# Side-chain changes in a minibinder against RsfS

The target is the ribosomal silencing factor RsfS from Bacillota.

Target sequence: MSSYDEAILAAKALSSKKGLDIQIIKIADVSVLADYMVIATGTSSTHVKALADEVEYKLDQAGISVSHIEGYRSNSWILLDYIDVIVNVFDDEARDFYDLERLWQDGESVDLTGIVD

Starting binder sequence: RPRPPGSPQGRRNARRRQRSLRRLVPVLRRAARAARTEEDRRLALELASEVRHGKLNLQEVIFAEGFMKAVLAQ

Computed backbone of the complex, before any changes:
Amino acid sequence: MSSYDEAILAAKALSSKKGLDIQIIKIADVSVLADYMVIATGTSSTHVKALADEVEYKLDQAGISVSHIEGYRSNSWILLDYIDVIVNVFDDEARDFYDLERLWQDGESVDLTGIVD
Amino acid sequence: RPRPPGSPQGRRNARRRQRSLRRLVPVLRRAARAARTEEDRRLALELASEVRHGKLNLQEVIFAEGFMKAVLAQ
Repeated sequence: MSSYDEAILAAKALSSKKGLDIQIIKIADVSVLADYMVIATGTSSTHVKALADEVEYKLDQAGISVSHIEGYRSNSWILLDYIDVIVNVFDDEARDFYDLERLWQDGESVDLTGIVD
Repeated sequence: RPRPPGSPQGRRNARRRQRSLRRLVPVLRRAARAARTEEDRRLALELASEVRHGKLNLQEVIFAEGFMKAVLAQ
């Protein structure tokens, strides 16, 4: 499975649990950190955790293991590191504060039309 | 069920990622000099110190690299 396919699968998992403002940014050409960043927003600390859990569950069913998780006990930013794909689930305040879309605007947004709501 | 480690290509990317962290310190210090606000200058210097002392997790590295890019593009 390609890193693109992994990013899309993560975005679909987030969408299936009603994740908000789902974005994929291709960063392969502007950073060595990963190929893609996936970003979503949850409406509460419980929702943020449920979104992260669903991503892990769906990717695990597809045979894709998370390398490590950061901020899982956090209510504001959970990161799932899939090495080539980094999934970020924020609450509203953290999404606005860190503003990764602006900071990483040199990346390429992936068109999710028809893939997620 | 146990979680197997990342792919061989993914592990190579992780090692490259770790090596490139050291290169962030001088660039973050340059961003501090280029910052247009005292808030951004202070944050850039704090991030540079944390990177130098090996205290950043991946969340913090993502923010630091993005922040540095934004400041230098001003």

All structures, and all verdicts on whether a change strengthens, weakens or maintains binding, are computed rather than measured.

## Binder position 58 and helix 1

The first variant combines S20A with L58F and ranks about the same as its parent, the starting design. In binder helix 3, Phe58 keeps the leucine's backbone hydrogen bond to target Glu70 and its contacts with Leu79, Asp81 and Ile86, while also reaching Leu33 and His68. Ala20, in binder helix 1, only grazes the target, as the serine does. The larger ring appears to fit, but the pair brings no net benefit and is not kept.

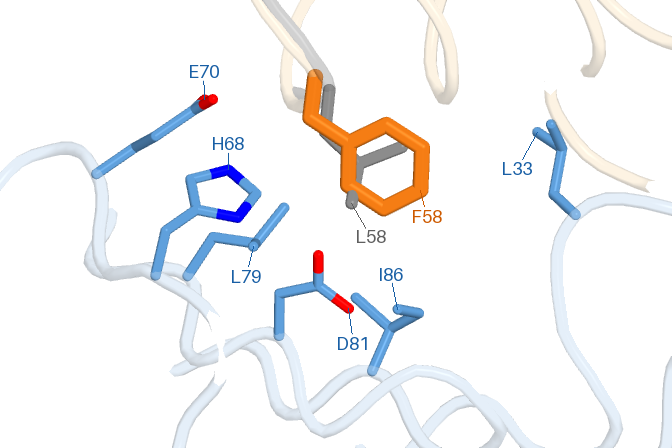
L58F is shown with the old side chain in gray, the new one in orange, and target residues including Leu33, His68 and Leu79 in blue. These views use one predicted model apiece and draw its polar contacts as dashes; the discussion ignores those that don't recur across predictions.

With R17P and L58H together, predicted affinity decreases. Binder Arg17 forms a salt bridge with target Asp81 and hydrogen bonds to the backbones of Leu33 and Ile83, whereas proline makes no lasting contact. Binder His58 hydrogen bonds to target Glu70 and Asp81 but leaves Ile86, and the binder shifts position. Losing the arginine and placing proline in a helix are plausible causes, though the histidine's share cannot be separated.

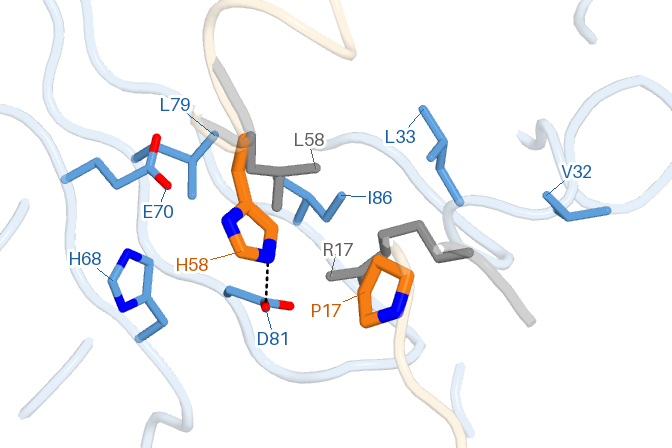
R17P and L58H are shown near target Leu33, Glu70, Asp81 and Ile86.

L58M leaves predicted binding essentially unchanged. Methionine retains the backbone hydrogen bond to target Glu70 and lies against Leu79 and Ile86, giving up the contact with Asp81. A flexible hydrophobic chain seems an adequate substitute for leucine on this strand surface, and the starting design remains the parent.

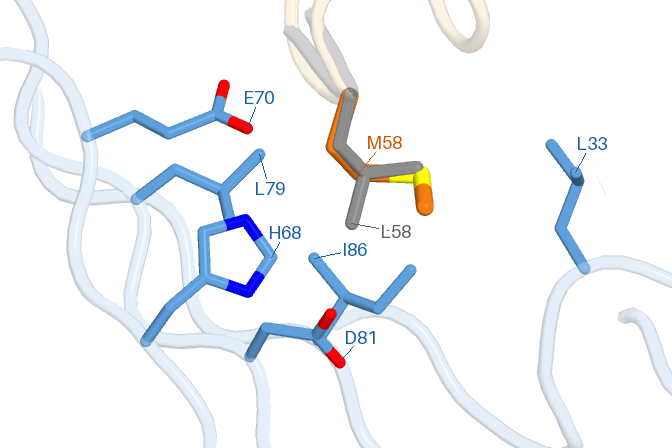
L58M is shown with target Glu70, Leu79, Asp81 and Ile86.

## The binder's N-terminal loop and the interface rim

The P4R variant ranks level with the parent. Neither proline nor arginine at this binder loop position holds a contact with the target, so the added positive charge apparently finds no partner.

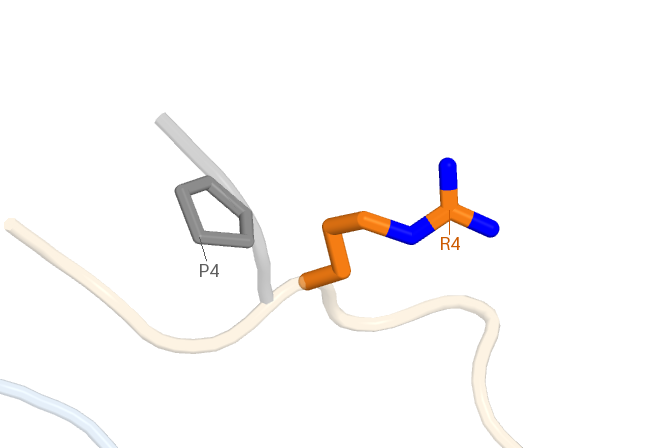
P4R is shown with the old binder overlaid on the new pose and no target residue near enough to draw.

Predicted affinity holds steady with R1H. Binder Arg1 forms a salt bridge with target Asp60, and histidine loses it without finding a replacement. An ion pair at the end of a chain, probably mobile and exposed to water, may contribute little.

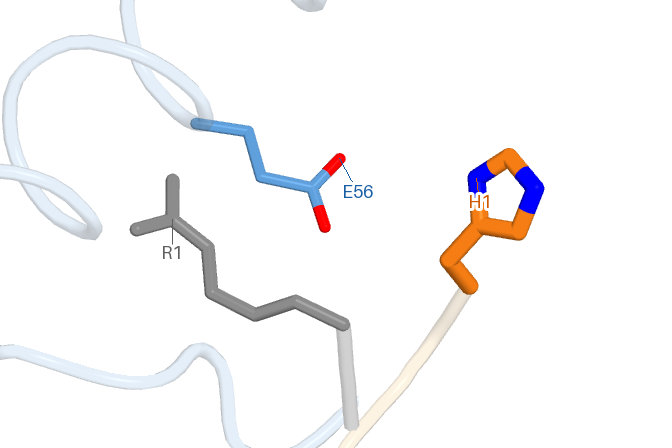
R1H is shown near target Glu56, with the old binder overlaid on the new pose.

A14D makes no appreciable difference to the ranking. Ala14 in binder helix 1 has no persistent target contact, and aspartate only brushes target His68. The position seems too peripheral for the new charge to matter.

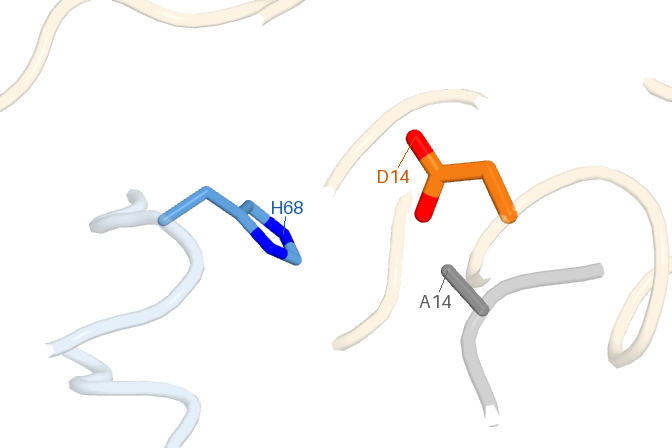
A14D is shown beside target His68, with the old binder overlaid on the new pose.

## Binder residues 57 to 59 and the target strands

N57T comes out even with the parent in the prediction. Binder Asn57, in the loop before helix 3, rests against target Glu70, while threonine makes only glancing contact. Close packing by this side chain therefore appears dispensable.

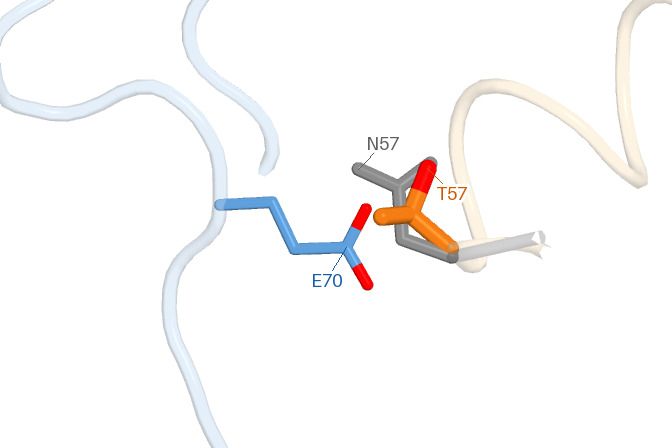
N57T is shown next to target Glu70.

Predicted binding is weaker with Q59F. Binder Gln59 lies along target Glu70, Trp77 and Leu79 and hydrogen bonds to the Trp77 backbone. Phenylalanine preserves that packing and adds target Gly71, but its ring cannot supply the hydrogen bond. Further along helix 3, binder Ile62 also loses its contacts with target Leu100 and Trp104. The cost may reflect both the missing polar bond and a less well seated helix.

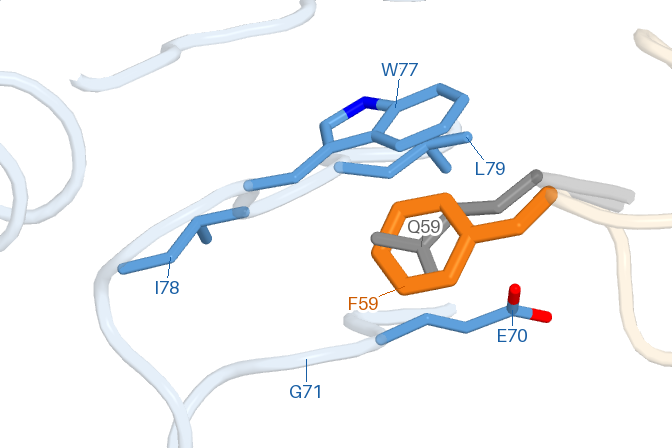
Q59F is shown among target Glu70, Gly71, Trp77 and Leu79.

L58R ranks about the same as the parent. Arginine gives up the leucine's contact with target Ile86, but forms a salt bridge with Asp81 and a hydrogen bond to the Leu33 backbone. Meanwhile, binder Arg17 loses its own links to target Asp81 and Ile83 and engages Val32 and Ala34. One arginine seems to take over from the other, an exchange with no net gain. The parent is still the starting design.

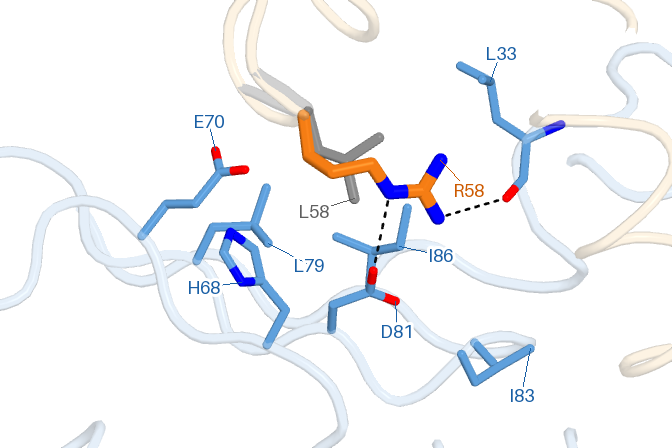
L58R is shown with target Leu33, Glu70, Asp81 and Ile86.

## Binder positions 3 and 63

With R3V, predicted affinity increases greatly. Both residues touch target Ser65 from the binder's N-terminal loop, but Val3 adds a hydrogen bond between its backbone and that of target Val66. Nearby, binder Pro2 now meets target Val66, and the backbone of binder Arg1 bonds to target Glu56. Valine is β-branched and favors extended conformations, which may help this segment lie along the target. The variant becomes the parent.

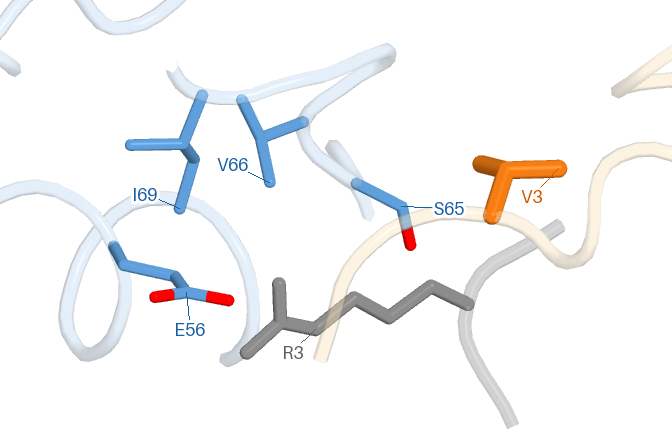
R3V is shown alongside target Glu56, Ser65, Val66 and Ile69.

F63L comes out ahead of this new parent in the prediction. In binder helix 3, Phe63 contacts target Tyr98 and Leu103, whereas leucine sits against Tyr98 and Trp77. Elsewhere, binder Ser20 gains a hydrogen bond to the target Val32 backbone and binder Leu58 reaches target His68, although binder Ile62 loses its backbone bond to target Trp104. The smaller side chain may fit the aromatic patch better and let the helices settle differently. F63L is carried forward with R3V.

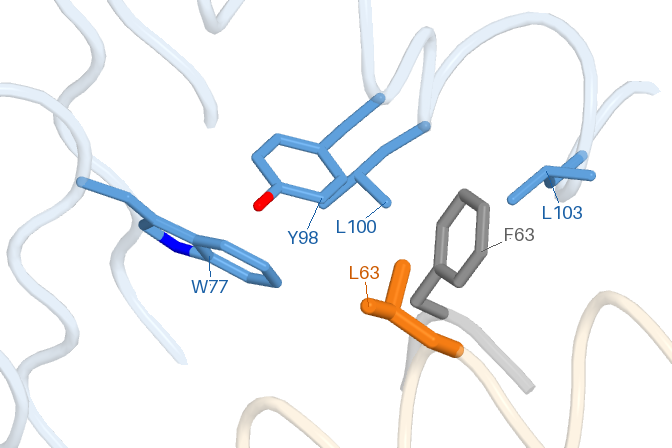
F63L is shown with target Trp77, Tyr98, Leu100 and Leu103.

The V3Y variant ranks worse. Tyrosine keeps both the contact with target Ser65 and the backbone hydrogen bond with Val66, so the contacts do not explain the decline. A preference for a compact side chain would fit valine's advantage over both tyrosine and arginine. Binder Val3 stays.

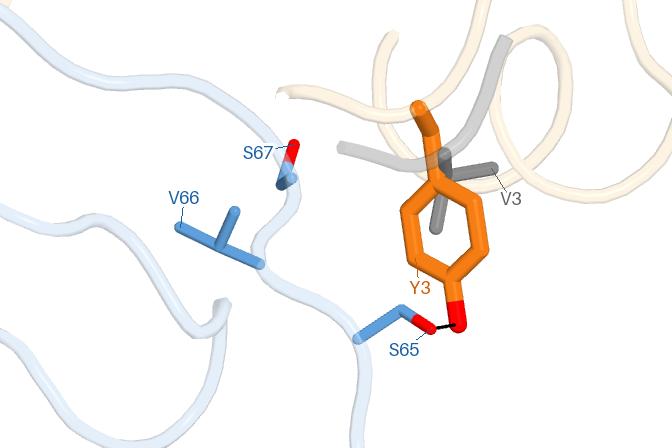
V3Y is shown beside target Ser65, Val66 and Ser67.

## Binder helices 1 and 3

When N13R and Q59K are made together, predicted binding is weaker. Binder Arg13 keeps the asparagine's contact with target Ile83 and adds a salt bridge to target Glu6. Binder Lys59 reproduces the glutamine's contacts, including the bond to the target Trp77 backbone. However, binder Pro2 and Val3 lose their hold on target Ser65 and Val66. Release of that loop may outweigh the new charge pairing, but it cannot be assigned to either change, and neither is kept.

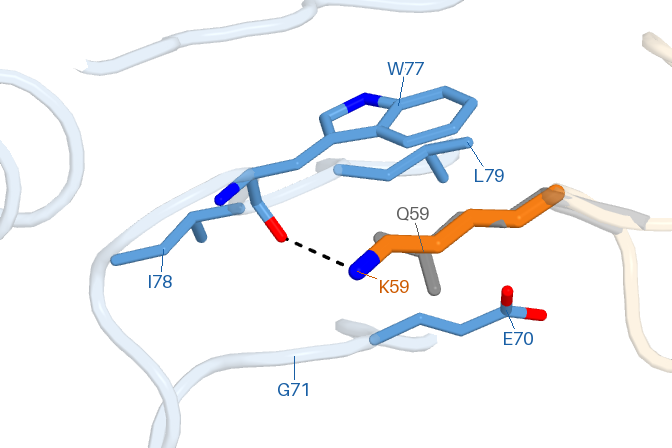
Q59K is shown with target Glu70, Trp77 and Leu79.

Pairing R16K with M68A increases predicted affinity. In binder helix 1, Lys16 touches target Ile83 and forms a salt bridge with Asp84, just as arginine does. In binder helix 3, neither Met68 nor Ala68 stays in contact with the target. The contacts thus offer no explanation, and neither change is tested alone. Both join R3V and F63L in the parent.

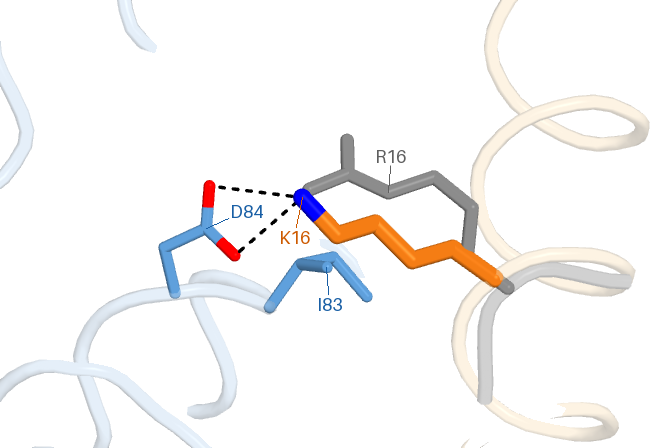
R16K is shown next to target Ile83 and Asp84.

S20F falls behind the parent in the prediction. The hydroxyl of binder Ser20 hydrogen bonds to the target Val32 backbone, and phenylalanine trades this for nonpolar contact with Leu33. Alanine is tolerated here alongside L58F, but in an earlier parent that lacks the bond. The lost bond, the bulk of the ring against the target loop, or both could account for the decline, and serine is retained.

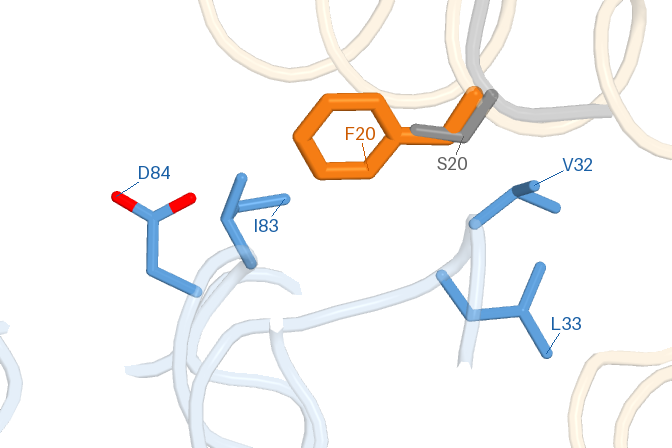
S20F is shown near target Val32, Leu33, Ile83 and Asp84.

## Contacts around target Val32, Val66 and Glu70

R23K leaves predicted affinity about where it is. Arginine and lysine both lean on target Val32 from binder helix 1, presumably through the hydrocarbon part of their side chains. The form of the charged tip seems unimportant, and the parent keeps arginine.

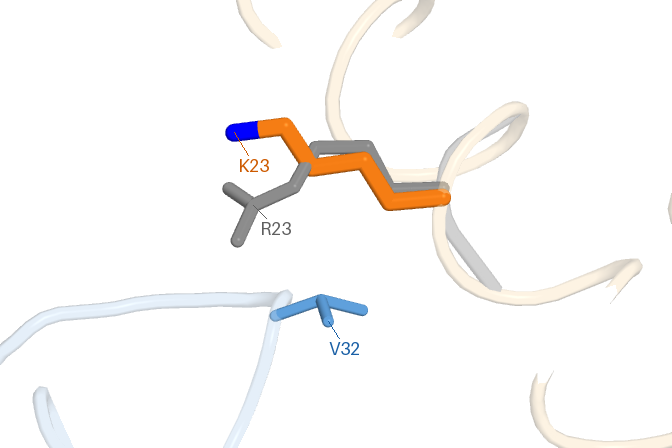
R23K is shown beside target Val32.

P2M ranks on a par with the parent. Binder Pro2 touches target Val66, and methionine extends that contact to His68 and Ile69. The wider coverage may be offset by the loss of proline's rigidity in the loop. The change is not carried forward.

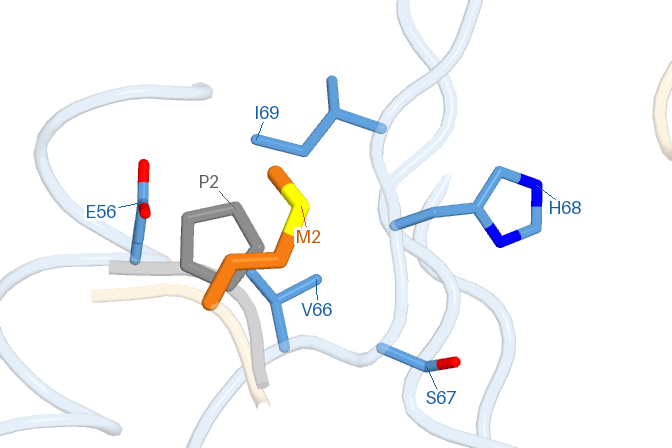
P2M is shown with target Val66, His68 and Ile69.

With R23V and Q59H combined, predicted binding is much the same. Binder Val23 maintains the contact with target Val32. Binder His59 keeps the glutamine's packing and its bond to the target Trp77 backbone, and adds a side-chain hydrogen bond to Glu70. Elsewhere, binder Arg17 loses its bond to target Ile83, and binder Leu58 leaves target Ile86. Unlike phenylalanine, a ring that can hydrogen bond appears able to stand in for glutamine, at least in this pairing. The parent is unchanged.

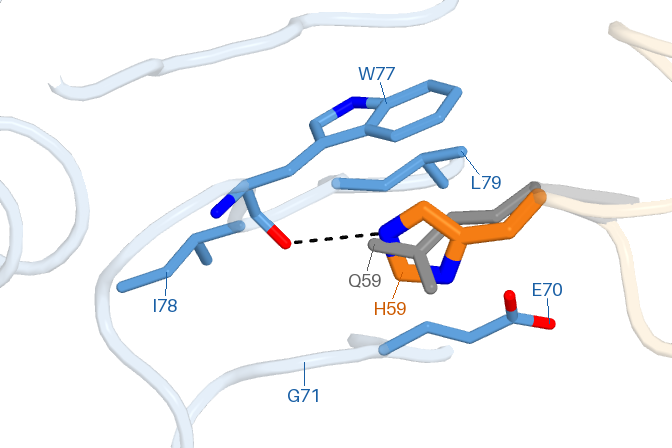
Q59H is shown among target Glu70, Gly71, Trp77 and Leu79.

## The interface as a whole

The best design carries R3V, R16K, F63L and M68A. It ranks far better than the starting design, and its interface is predicted with confidence.

Final binder sequence: RPVPPGSPQGRRNARKRQRSLRRLVPVLRRAARAARTEEDRRLALELASEVRHGKLNLQEVILAEGFAKAVLAQ

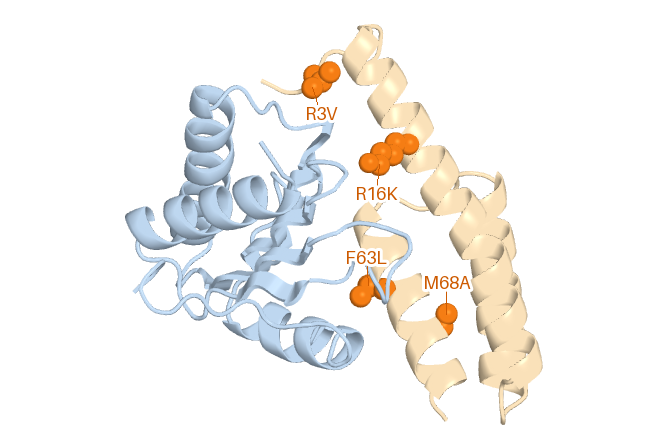
The final complex is shown with the target in pale blue, the binder in pale orange, and side chains that differ from the start as orange spheres.

The predictions favor a binder whose N-terminal loop pairs with the backbone of target Val66, with valine at position 3 preferred over arginine or tyrosine. In helix 1, the favored arrangement is largely polar: binder Arg17 engages target Asp81 and nearby loop backbones, binder Lys16 pairs with target Asp84, and the small binder Ser20 bonds to target Val32. Lys16 is supported as an improvement only together with Ala68.

Helix 3 supplies most of the modelled hydrophobic contact. Binder Leu58 covers target Leu79 and Ile86, although methionine, arginine and, alongside S20A, phenylalanine rank similarly. Binder position 59 appears to need a side chain that can hydrogen bond to the target Trp77 backbone, and at position 63 leucine is favored over phenylalanine. Binder Val61, Ile62, Glu65 and Lys69 complete the interface around target Leu33 and Trp104, but are never varied.

The predictions argue against phenylalanine at binder positions 20 and 59, and against the pairs R17P with L58H and N13R with Q59K. Added charge at binder positions 4 and 14 brings no benefit. Overall, they favor modestly sized side chains that preserve hydrogen bonds to the target backbone over larger ones that simply touch more of its surface.